# Fitting a minibinder to a TNase-like protein

The starting design is a 94-residue minibinder, built from helices, loops and a short strand, that lies across several helices and loops of its target, a TNase-like domain-containing protein from Chloroflexota. All structures and binding effects here come from computation, not experiment.

Target sequence: MRFSTRLLLISLVPLLIACTDSSEVVIDSQVETAVAATVGAQSNAEQQPPSSDGPPQTVIFCPDCQLVSVTGIVDGDTLDTTVGRVRLFGVDTPERGETCFTEATDFTRLLVGNQIRIENGPRLEDSFGRRLAYVYDASGNSIDVQLVAGGLATAWTQDGQHKDVLIGLEESARSNQAGCLWNRLDQGHGGSIDFDPFGPDRDCGDFGTWRESSDFFIAAGGPSSDPHRLDGDNDGVPCESLR

Starting design: MKKYSREELVKAAIEKLEKYLEKVKEGKIKLGPLPEIKFSGEEGQLISLILGILQKNKEKAIKSLEKALEIVKEDKFKKNVSKKQLIFIIIVLK

The predicted pose of the binder on its target:
């Protein structure tokens, strides 16, 4: 505690080797400023994707949209907030019981934090009385965009001021096999892997056979890395109860 | 979300960037028109760079991927790249 305050101001380097992940710490406001400045300065020439000042296109960015507090995450496209339940206007995420439901829900939880910004589309409510809005993080960065580009949502195609952007992102995500929705495992594996090894937590009960669990375990980095904790006794064999 | 350590996420993000860069060099990635998308602040910098790769010609896409690798590999920047940015790289780049 006390030396982390002083050491962080004086010597960040020793803490990097100490297994303190943020280094803790080291994620201070002054380091944030340095990273932003470094990336900005170096992208002047080769750049910021098609120049930050590129074509005057429609931009999905809303740093001044109404800020509201999040009180709960219902699923990937539905939040509880201080202004009621909000359904994301631009996307459809998997429903409970469908493939990728957990992946989309967990990613939305990661993106949302404690506050969001909301922007009205052309329809203010759905037929269930939920508020429809495009959703942004507190800095004004689109959550709808990140879900679609991340292969965790499909784009809403029928209306909305951002539909063409989101449709294009879905086409790119499909074409690149991004995220849980579009991920197709390379044929170089010994079997079929239905889950993303780097996605949400999987338990042994999620697999139909031992081979499925073992293929997933190896694809996730096993036996040397066991991020899903499928090898509880660390003997290099996951999910022994499935054999 | 599973509790991956930062080090595990950094390793996975580097591997994804390296594999994707190789695929772009081999002409195996469809680079095509995307709308201009603006992300801002610390949380948006790598995301904006990754999204912008999909709009670029091959040469510019390679340069952006190399820059993203540099950012993720450098110790002084590794601490400032958020878990959300690392996870985005991992899920977007096949």
């Amino acid at each position: 505690m006390r030396f982390s305050t002083r050491l962080l101001l004086i010597s960040l380097v020793p803490l990097l080797i100490a297994c303190t992940d943020s280094s803790e710490v080291v994620i201070d406001s002054q380091v944030e400023t340095a990273v932003a400045a470094t990336v900005g300065a170096q992208s002047n020439a080769e750049q910021q994707p098609p120049s930050s000042d590129g074509p005057p296109q429609t931009v999905i960015f809303c740093p001044d949209c109404q800020l509201v507090s999040v009180t709960g995450i219902v699923d990937g496209d539905t939040l509880d907030t201080t202004v009621g339940r909000v359904r994301l206007f631009g996307v459809d995420t998997p429903e409970r019981g469908e493939t990728c439901f957990t992946e989309a829900t967990d990613f939305t939880r990661l993106l949302v934090g404690n506050q969001i910004r909301i922007e009205n589309g052309p329809r203010l409510e759905d037929s269930f009385g939920r508020r429809l809005a495009y959703v942004y993080d507190a800095s004004g960065n689109s959550i709808d965009v990140q879900l679609v580009a991340g292969g965790l949502a499909t784009a809403w195609t029928q209306d909305g001021q951002h539909k063409d952007v989101l449709i294009g992102l879905e086409e790119s995500a499909r074409s690149n096999q991004a995220g849980c929705l579009w991920n197709r495992l390379d044929q170089g594996h010994g079997g079929s892997i239905d889950f993303d090894p780097f996605g949400p937590d999987r338990d042994c009960g999620d697999f139909g056979t031992w081979r499925e669990s073992s293929d997933f375990f190896i694809a996730a980095g096993g036996p040397s890395s066991d991020p899903h904790r499928l090898d509880g006794d660390n003997d290099g064999v996951p999910c022994e109860s499935l054999r | 979300m599973k509790k991956y350590s930062r080090e595990e996420l950094v390793k996975a993000a580097i591997e994804k960037l390296e594999k994707y860069l190789e695929k772009v060099k081999e002409g195996k990635i469809k680079l095509g028109p995307l709308p201009e998308i603006k992300f801002s602040g610390e949380e948006g910098q790598l995301i904006s760079l990754i999204l912008g790769i999909l709009q670029k010609n091959k040469e510019k896409a390679i340069k952006s991927l190399e820059k993203a690798l540099e950012i993720v590999k450098e110790d002084k920047f590794k601490k400032n790249v958020s878990k959300k940015q690392l996870i985005f790289i991992i899920i977007v780049l096949k």

The binder's helix 4 rests on the target's Phe107, Leu110, Gln146 and Gly150. Its strand and flanking loops run past the target's Phe61, Asn141, Val145 and Val165, while its N-terminus reaches the target's Phe198 and His228. Each variant is made from, and compared with, the best design so far, called the template. All substitutions are in the binder.

## Helix 4, the strand and their surroundings

Problem: The binder's Phe77 has no steady target contact, while its Lys94 touches the target's Gln177 and hydrogen-bonds to Asn183. What do F77E and K94R do?

Solution: Predicted binding is essentially unchanged, so the template stays. Glu77 also makes no lasting contact, and Arg94 lies against the target's Gly179 and Asn183. In the shifted pose, the binder's Tyr20 gains a hydrogen bond to the target's Asn176, but helix 4 loses some packing.

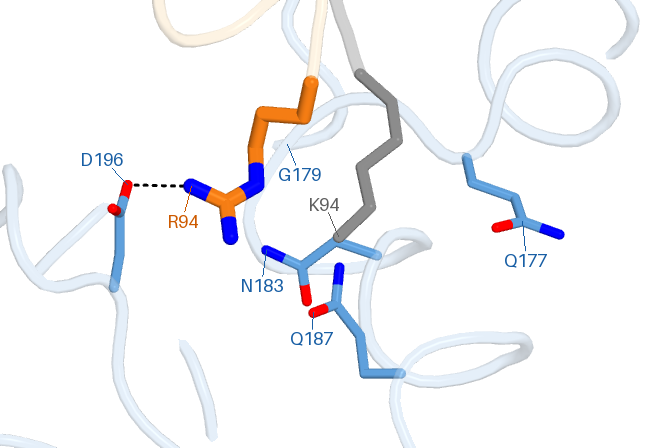
K94R, with the old side chain in gray, the new one in orange, and target residues including Gln177, Gly179 and Asn183 in blue. In every panel, a dashed line is a polar contact in that particular model; the text counts only contacts that most of the models share.

Problem: The binder's Gly52 makes no steady contact, and its Val92 only grazes the target's Ala149, Gly150 and Ala178. How does G52A with V92I fare?

Solution: The variant ranks far worse and has no reliable pose. Both substitutions add bulk and may crowd the fold or interface, but neither can be singled out.

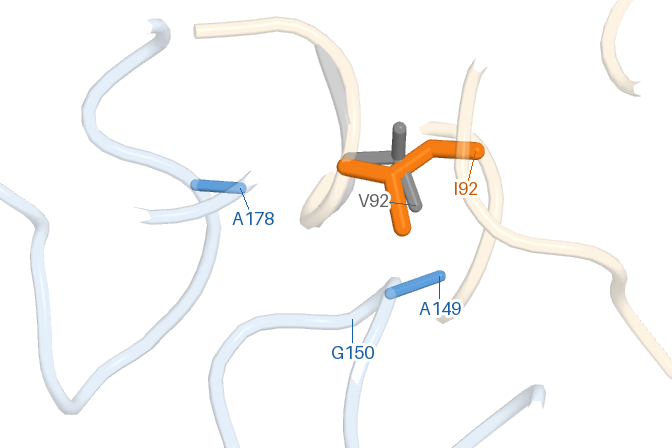
V92I beside the target's Ala149, Gly150 and Ala178.

Problem: The binder's Ile37 packs against the target's Val145, Val165 and Leu169, whereas its Asn80 has no regular partner. What follows from I37Y and N80D?

Solution: The predicted loss is large, and the binder's placement becomes uncertain. Tyrosine may be too big for this aliphatic patch, though Asp80 could contribute.

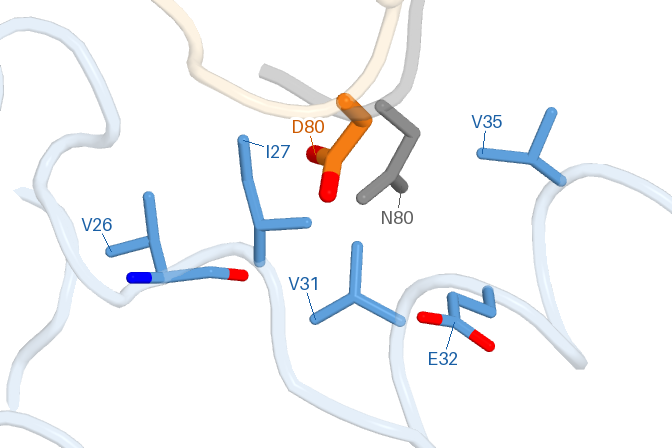
N80D, shown with the target's Ile27, Val31 and Glu32.

Problem: The binder's Ile91 contacts the target's Phe107 and Gly150 and forms a backbone hydrogen bond with Gly179. What does I91V do?

Solution: It ranks worse, with no dependable pose. Valine is one carbon smaller and probably fills this hydrophobic site less well.

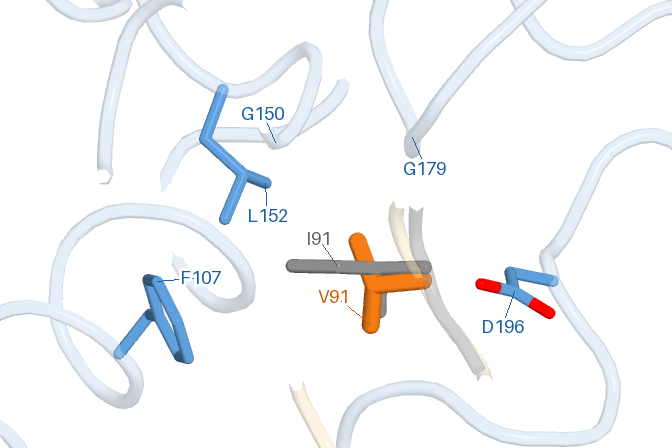
I91V among the target's Phe107, Gly150, Leu152 and Gly179.

Problem: The binder's Phe88 lies on the target's Gln146 and Ala149. What is the effect of F88A?

Solution: Predicted binding is sharply reduced, and no clear pose emerges. The ring probably supplies a broad packing surface against this target helix that a methyl group cannot replace.

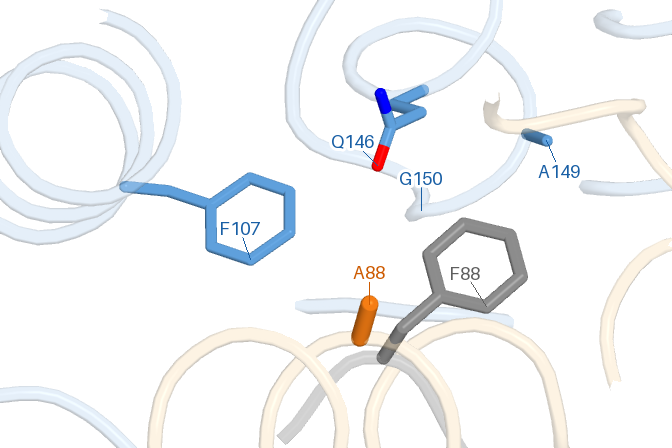
F88A with the target's Phe107, Gln146, Ala149 and Gly150.

## The N-terminal loop and the central segments

Problem: The binder's Tyr4 touches the target's Phe198 and Pro227 and hydrogen-bonds to His228 and the Pro197 backbone. Its Ile37 sits on the aliphatic patch around the target's Val165. How do Y4N and I37D compare with the template?

Solution: They rank far worse, leaving the pose unresolved. Burying aspartate's charge against hydrophobic side chains would be costly, although losing the tyrosine may also matter.

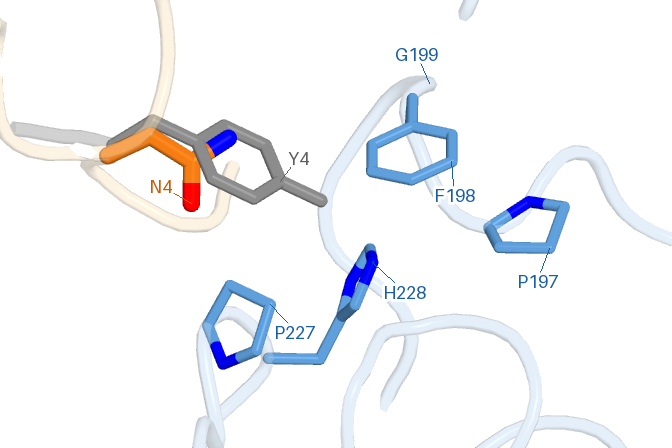
Y4N near the target's Pro197, Phe198, Pro227 and His228.

Problem: The binder's Lys2 touches the target's His228 and forms a salt bridge with Asp201. What happens with K2R?

Solution: The ranking is about the same, and the template stays. The pose shifts and Arg2 holds no steady contact, suggesting that the salt bridge contributes little.

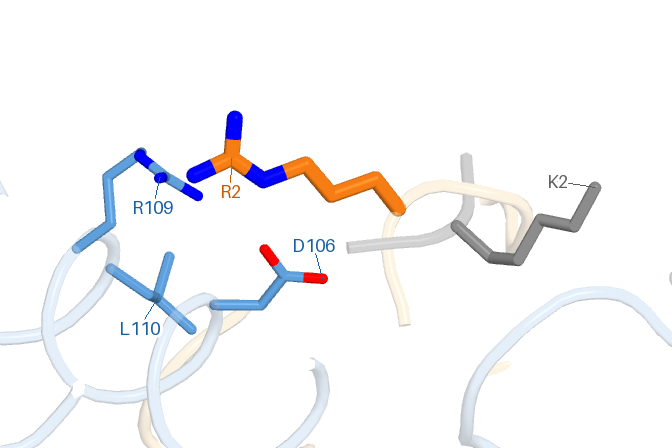
K2R, shown with the target's Asp106, Arg109 and Leu110.

Problem: In binder helix 2, Gly44 brushes the target's Asn141, and Leu51 lightly touches Val145, Ala149 and Leu169. What comes of G44H with L51I?

Solution: A large predicted loss results, without a trustworthy pose. Histidine may not fit where glycine sat, or isoleucine's branching near the backbone may disturb the helix.

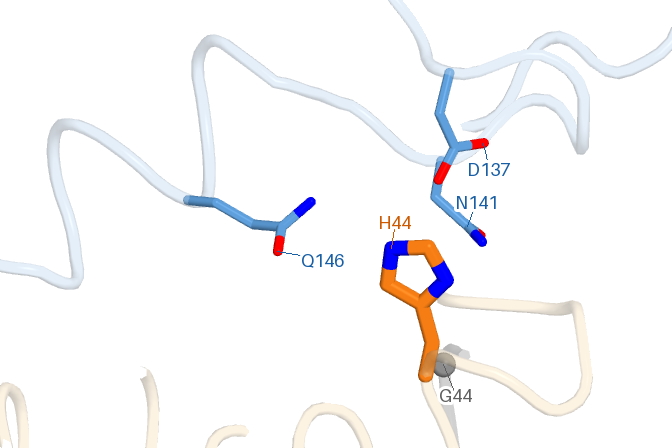
G44H beside the target's Asp137, Asn141 and Gln146.

Problem: Neither Gln55 nor Glu70 of the binder keeps contact with the target. How do Q55D and E70R affect the ranking?

Solution: It hardly moves, and the template is kept. Neither new side chain engages the target, which probably explains the tolerance. As the pose shifts, the binder's Tyr20 bonds to the target's Asn176, and its Lys38 leaves the target's Phe61.

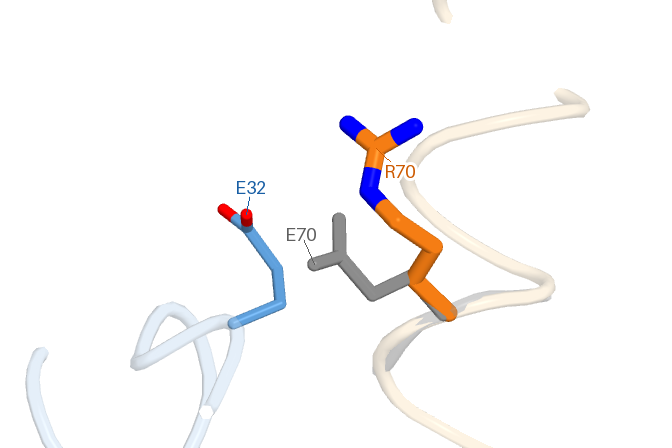
E70R, shown with the target's Glu32.

## Position 91 and the strand region

Problem: The binder's Ile91 sits against the target's Phe107 and Gly150, its backbone bonded to Gly179. What does I91L do?

Solution: Predicted binding is improved, and this variant becomes the template. Leu91 keeps those contacts and also reaches the target's Leu152, probably because its branch lies farther from the backbone. The pose shifts, and the binder's Tyr4 loses the target's Pro197, Phe198 and Pro227. The bond from binder Tyr20 to target Asn176 appears too, but it has already accompanied variants with no predicted gain.

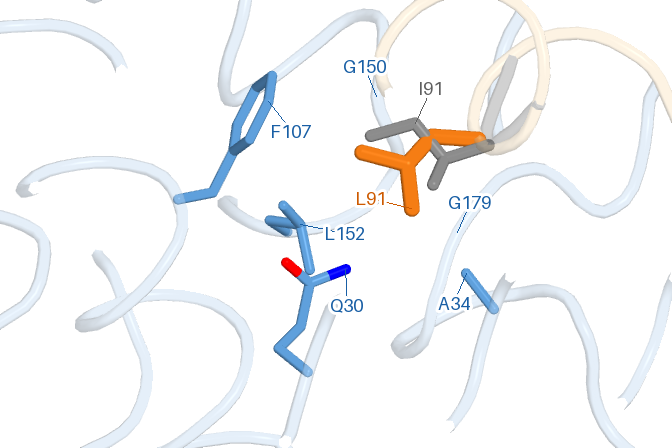
I91L among the target's Phe107, Gly150, Leu152 and Gly179.

Problem: The binder's Phe39 packs against the target's Asn141, Val145 and Gln146, while its Val92 skims Ala149, Gly150, Asn176 and Ala178. How does F39L with V92T fare?

Solution: It ranks far worse and cannot be placed with confidence. Leucine may fit the site poorly, or threonine's hydroxyl may be unwelcome at position 92. Both variants that replace Val92 fare badly, but each carries another substitution.

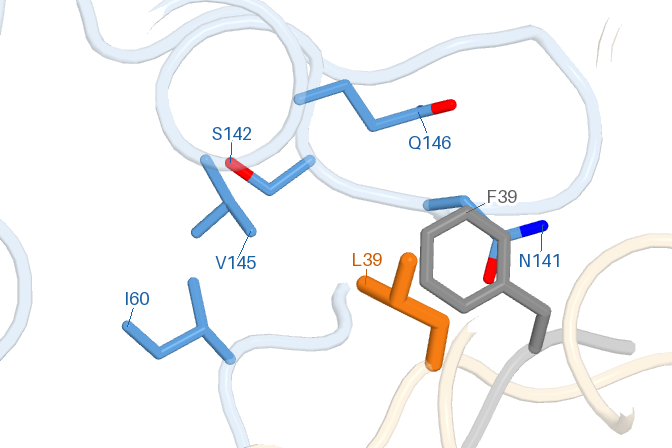
F39L with the target's Asn141, Ser142, Val145 and Gln146.

Problem: The binder's Lys3 has no steady partner. Its Ser40 touches the target's Phe61 and makes a backbone hydrogen bond to Asn141. What do K3D and S40G bring?

Solution: They bring a predicted gain, and both enter the template. In the shifted pose, Asp3 has no lasting contact, while Gly40 keeps the Asn141 bond but leaves Phe61. The contacts do not explain the gain; glycine's flexibility or the altered charge might.

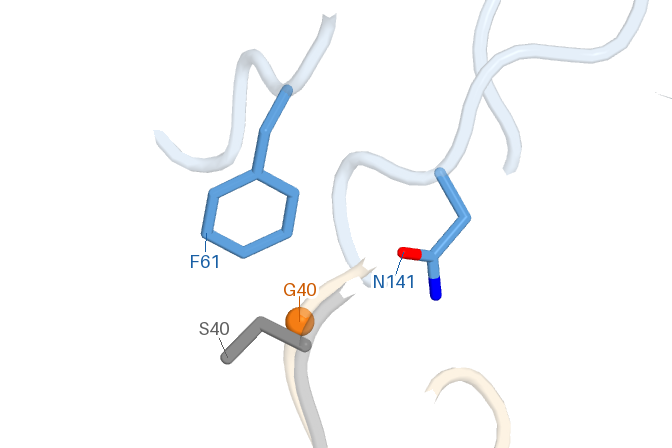
S40G beside the target's Phe61 and Asn141.

Problem: The binder's Ile37 now rests on the target's Val165 and Leu169, and its Phe39 on Asn141, Val145 and Gln146. What happens with I37V and F39M?

Solution: The variant ranks better and becomes the template. Val37 contacts the target's Ile60 and Val165, and Met39 contacts Asn141, Ser142 and Val145. The pose shifts, with the binder's Glu36 touching the target's Gln57 and both Glu36 and Lys38 forming backbone hydrogen bonds with the target's Thr58. Compact valine and flexible, unbranched methionine may let the strands pair more closely, though their separate roles are unknown.

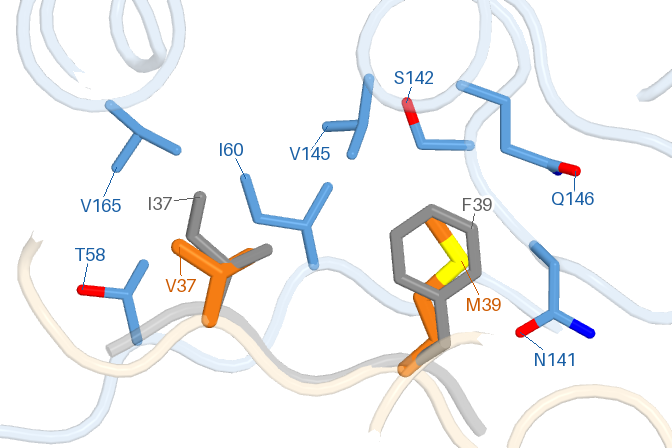
I37V and F39M with the target's Thr58, Ile60, Asn141, Ser142, Val145 and Val165.

## Helix 2 and the C-terminal region

Problem: The binder's Glu43 grazes the target's Ser139 and Asn141, and its Leu51 now packs against Val145. What is the effect of E43Y and L51N?

Solution: Predicted binding is greatly reduced, with no settled pose. Asparagine removes a hydrophobic contact, and tyrosine may crowd the target loop. As with L51I, the accompanying substitution prevents a firm conclusion about Leu51.

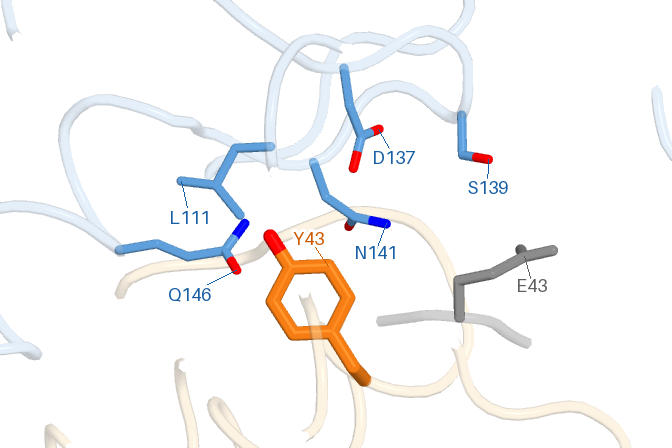
E43Y near the target's Asp137, Ser139 and Asn141.

Problem: The binder's Lys94 lies against the target's Gln177 and Asn183. What does K94R do alone?

Solution: Predicted binding stays level, so Lys94 remains. Arg94 touches only Asn183, and the binder's Leu34 slips off the target's Gly168 as the pose shifts. This chain end appears to accept either long, positive side chain.

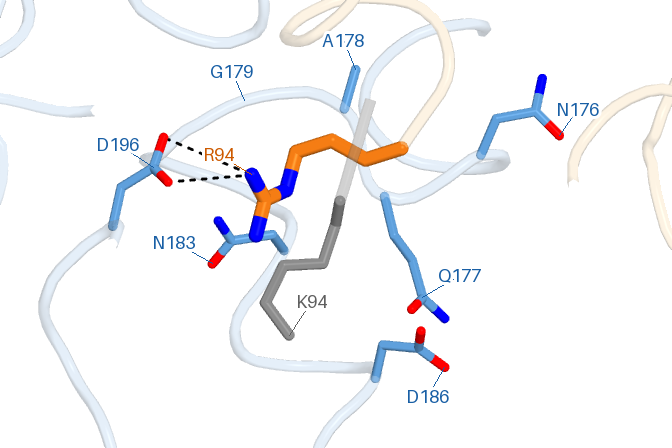
K94R with the target's Gln177, Gly179 and Asn183.

Problem: The binder's Leu91 contacts the target's Phe107, Gly150 and Leu152, with a backbone bond to Gly179. How does L91F fare?

Solution: It ranks far worse. Phe91 keeps Leu152 and the backbone bond but loses Phe107 and Gly150. The pose shifts, bringing new contacts for the binder's Lys30 and Pro35 while Tyr20, Leu34 and Glu36 lose some. The ring is probably too bulky for a site that valine underfills and leucine suits.

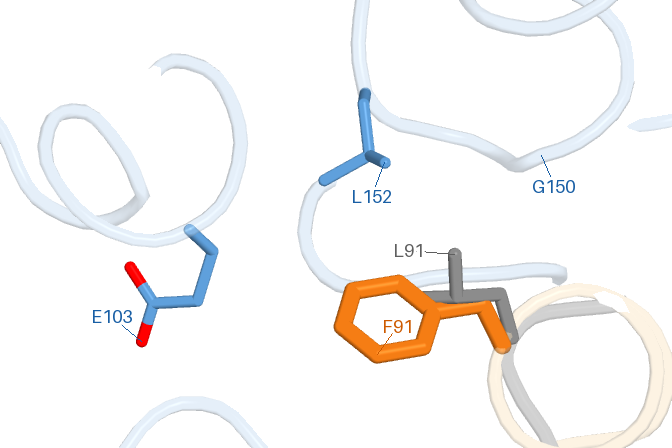
L91F with the target's Glu103, Gly150 and Leu152.

## What the target wants

The best design carries K3D, I37V, F39M, S40G and I91L. It ranks far better than the start and has a confidently predicted interface.

Final design: MKDYSREELVKAAIEKLEKYLEKVKEGKIKLGPLPEVKMGGEEGQLISLILGILQKNKEKAIKSLEKALEIVKEDKFKKNVSKKQLIFIILVLK

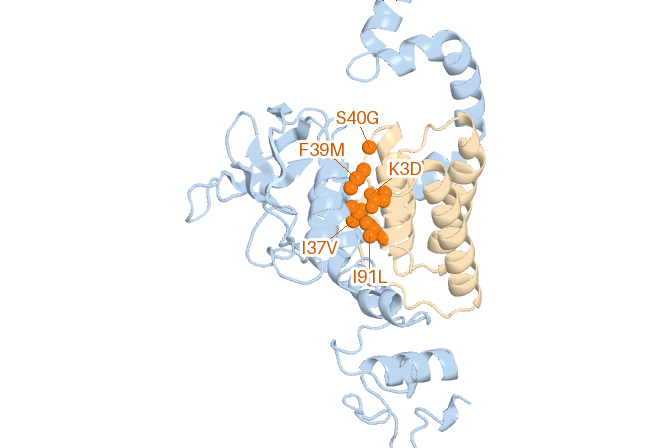
The final complex, with the target in pale blue, the binder in pale orange and the substituted side chains as orange spheres.

The predictions favor a hydrophobic face on binder helix 4. Position 91 prefers leucine against the target's Phe107, Gly150 and Leu152, and position 88 favors phenylalanine over alanine against Phe107, Gln146 and Ala149. These preferences are the clearest, since single substitutions support them. Nearby, the binder's Lys84 forms a salt bridge with the target's Asp137.

They also favor a binder strand whose backbone pairs with the target's Thr58 and Ile60. Small, aliphatic Val37 covers the target's Ile60 and Val165, flexible Met39 lies on Val145, and Gly40 bonds to Asn141 through its backbone.

The results argue against valine or phenylalanine at binder position 91 and alanine at 88. Paired substitutions suggest, less firmly, avoiding aromatic or charged residues at 37 and leaving Gly44, Leu51 and Val92 alone. The substitutions tried at 2, 55, 70, 77 and 94 make little predicted difference.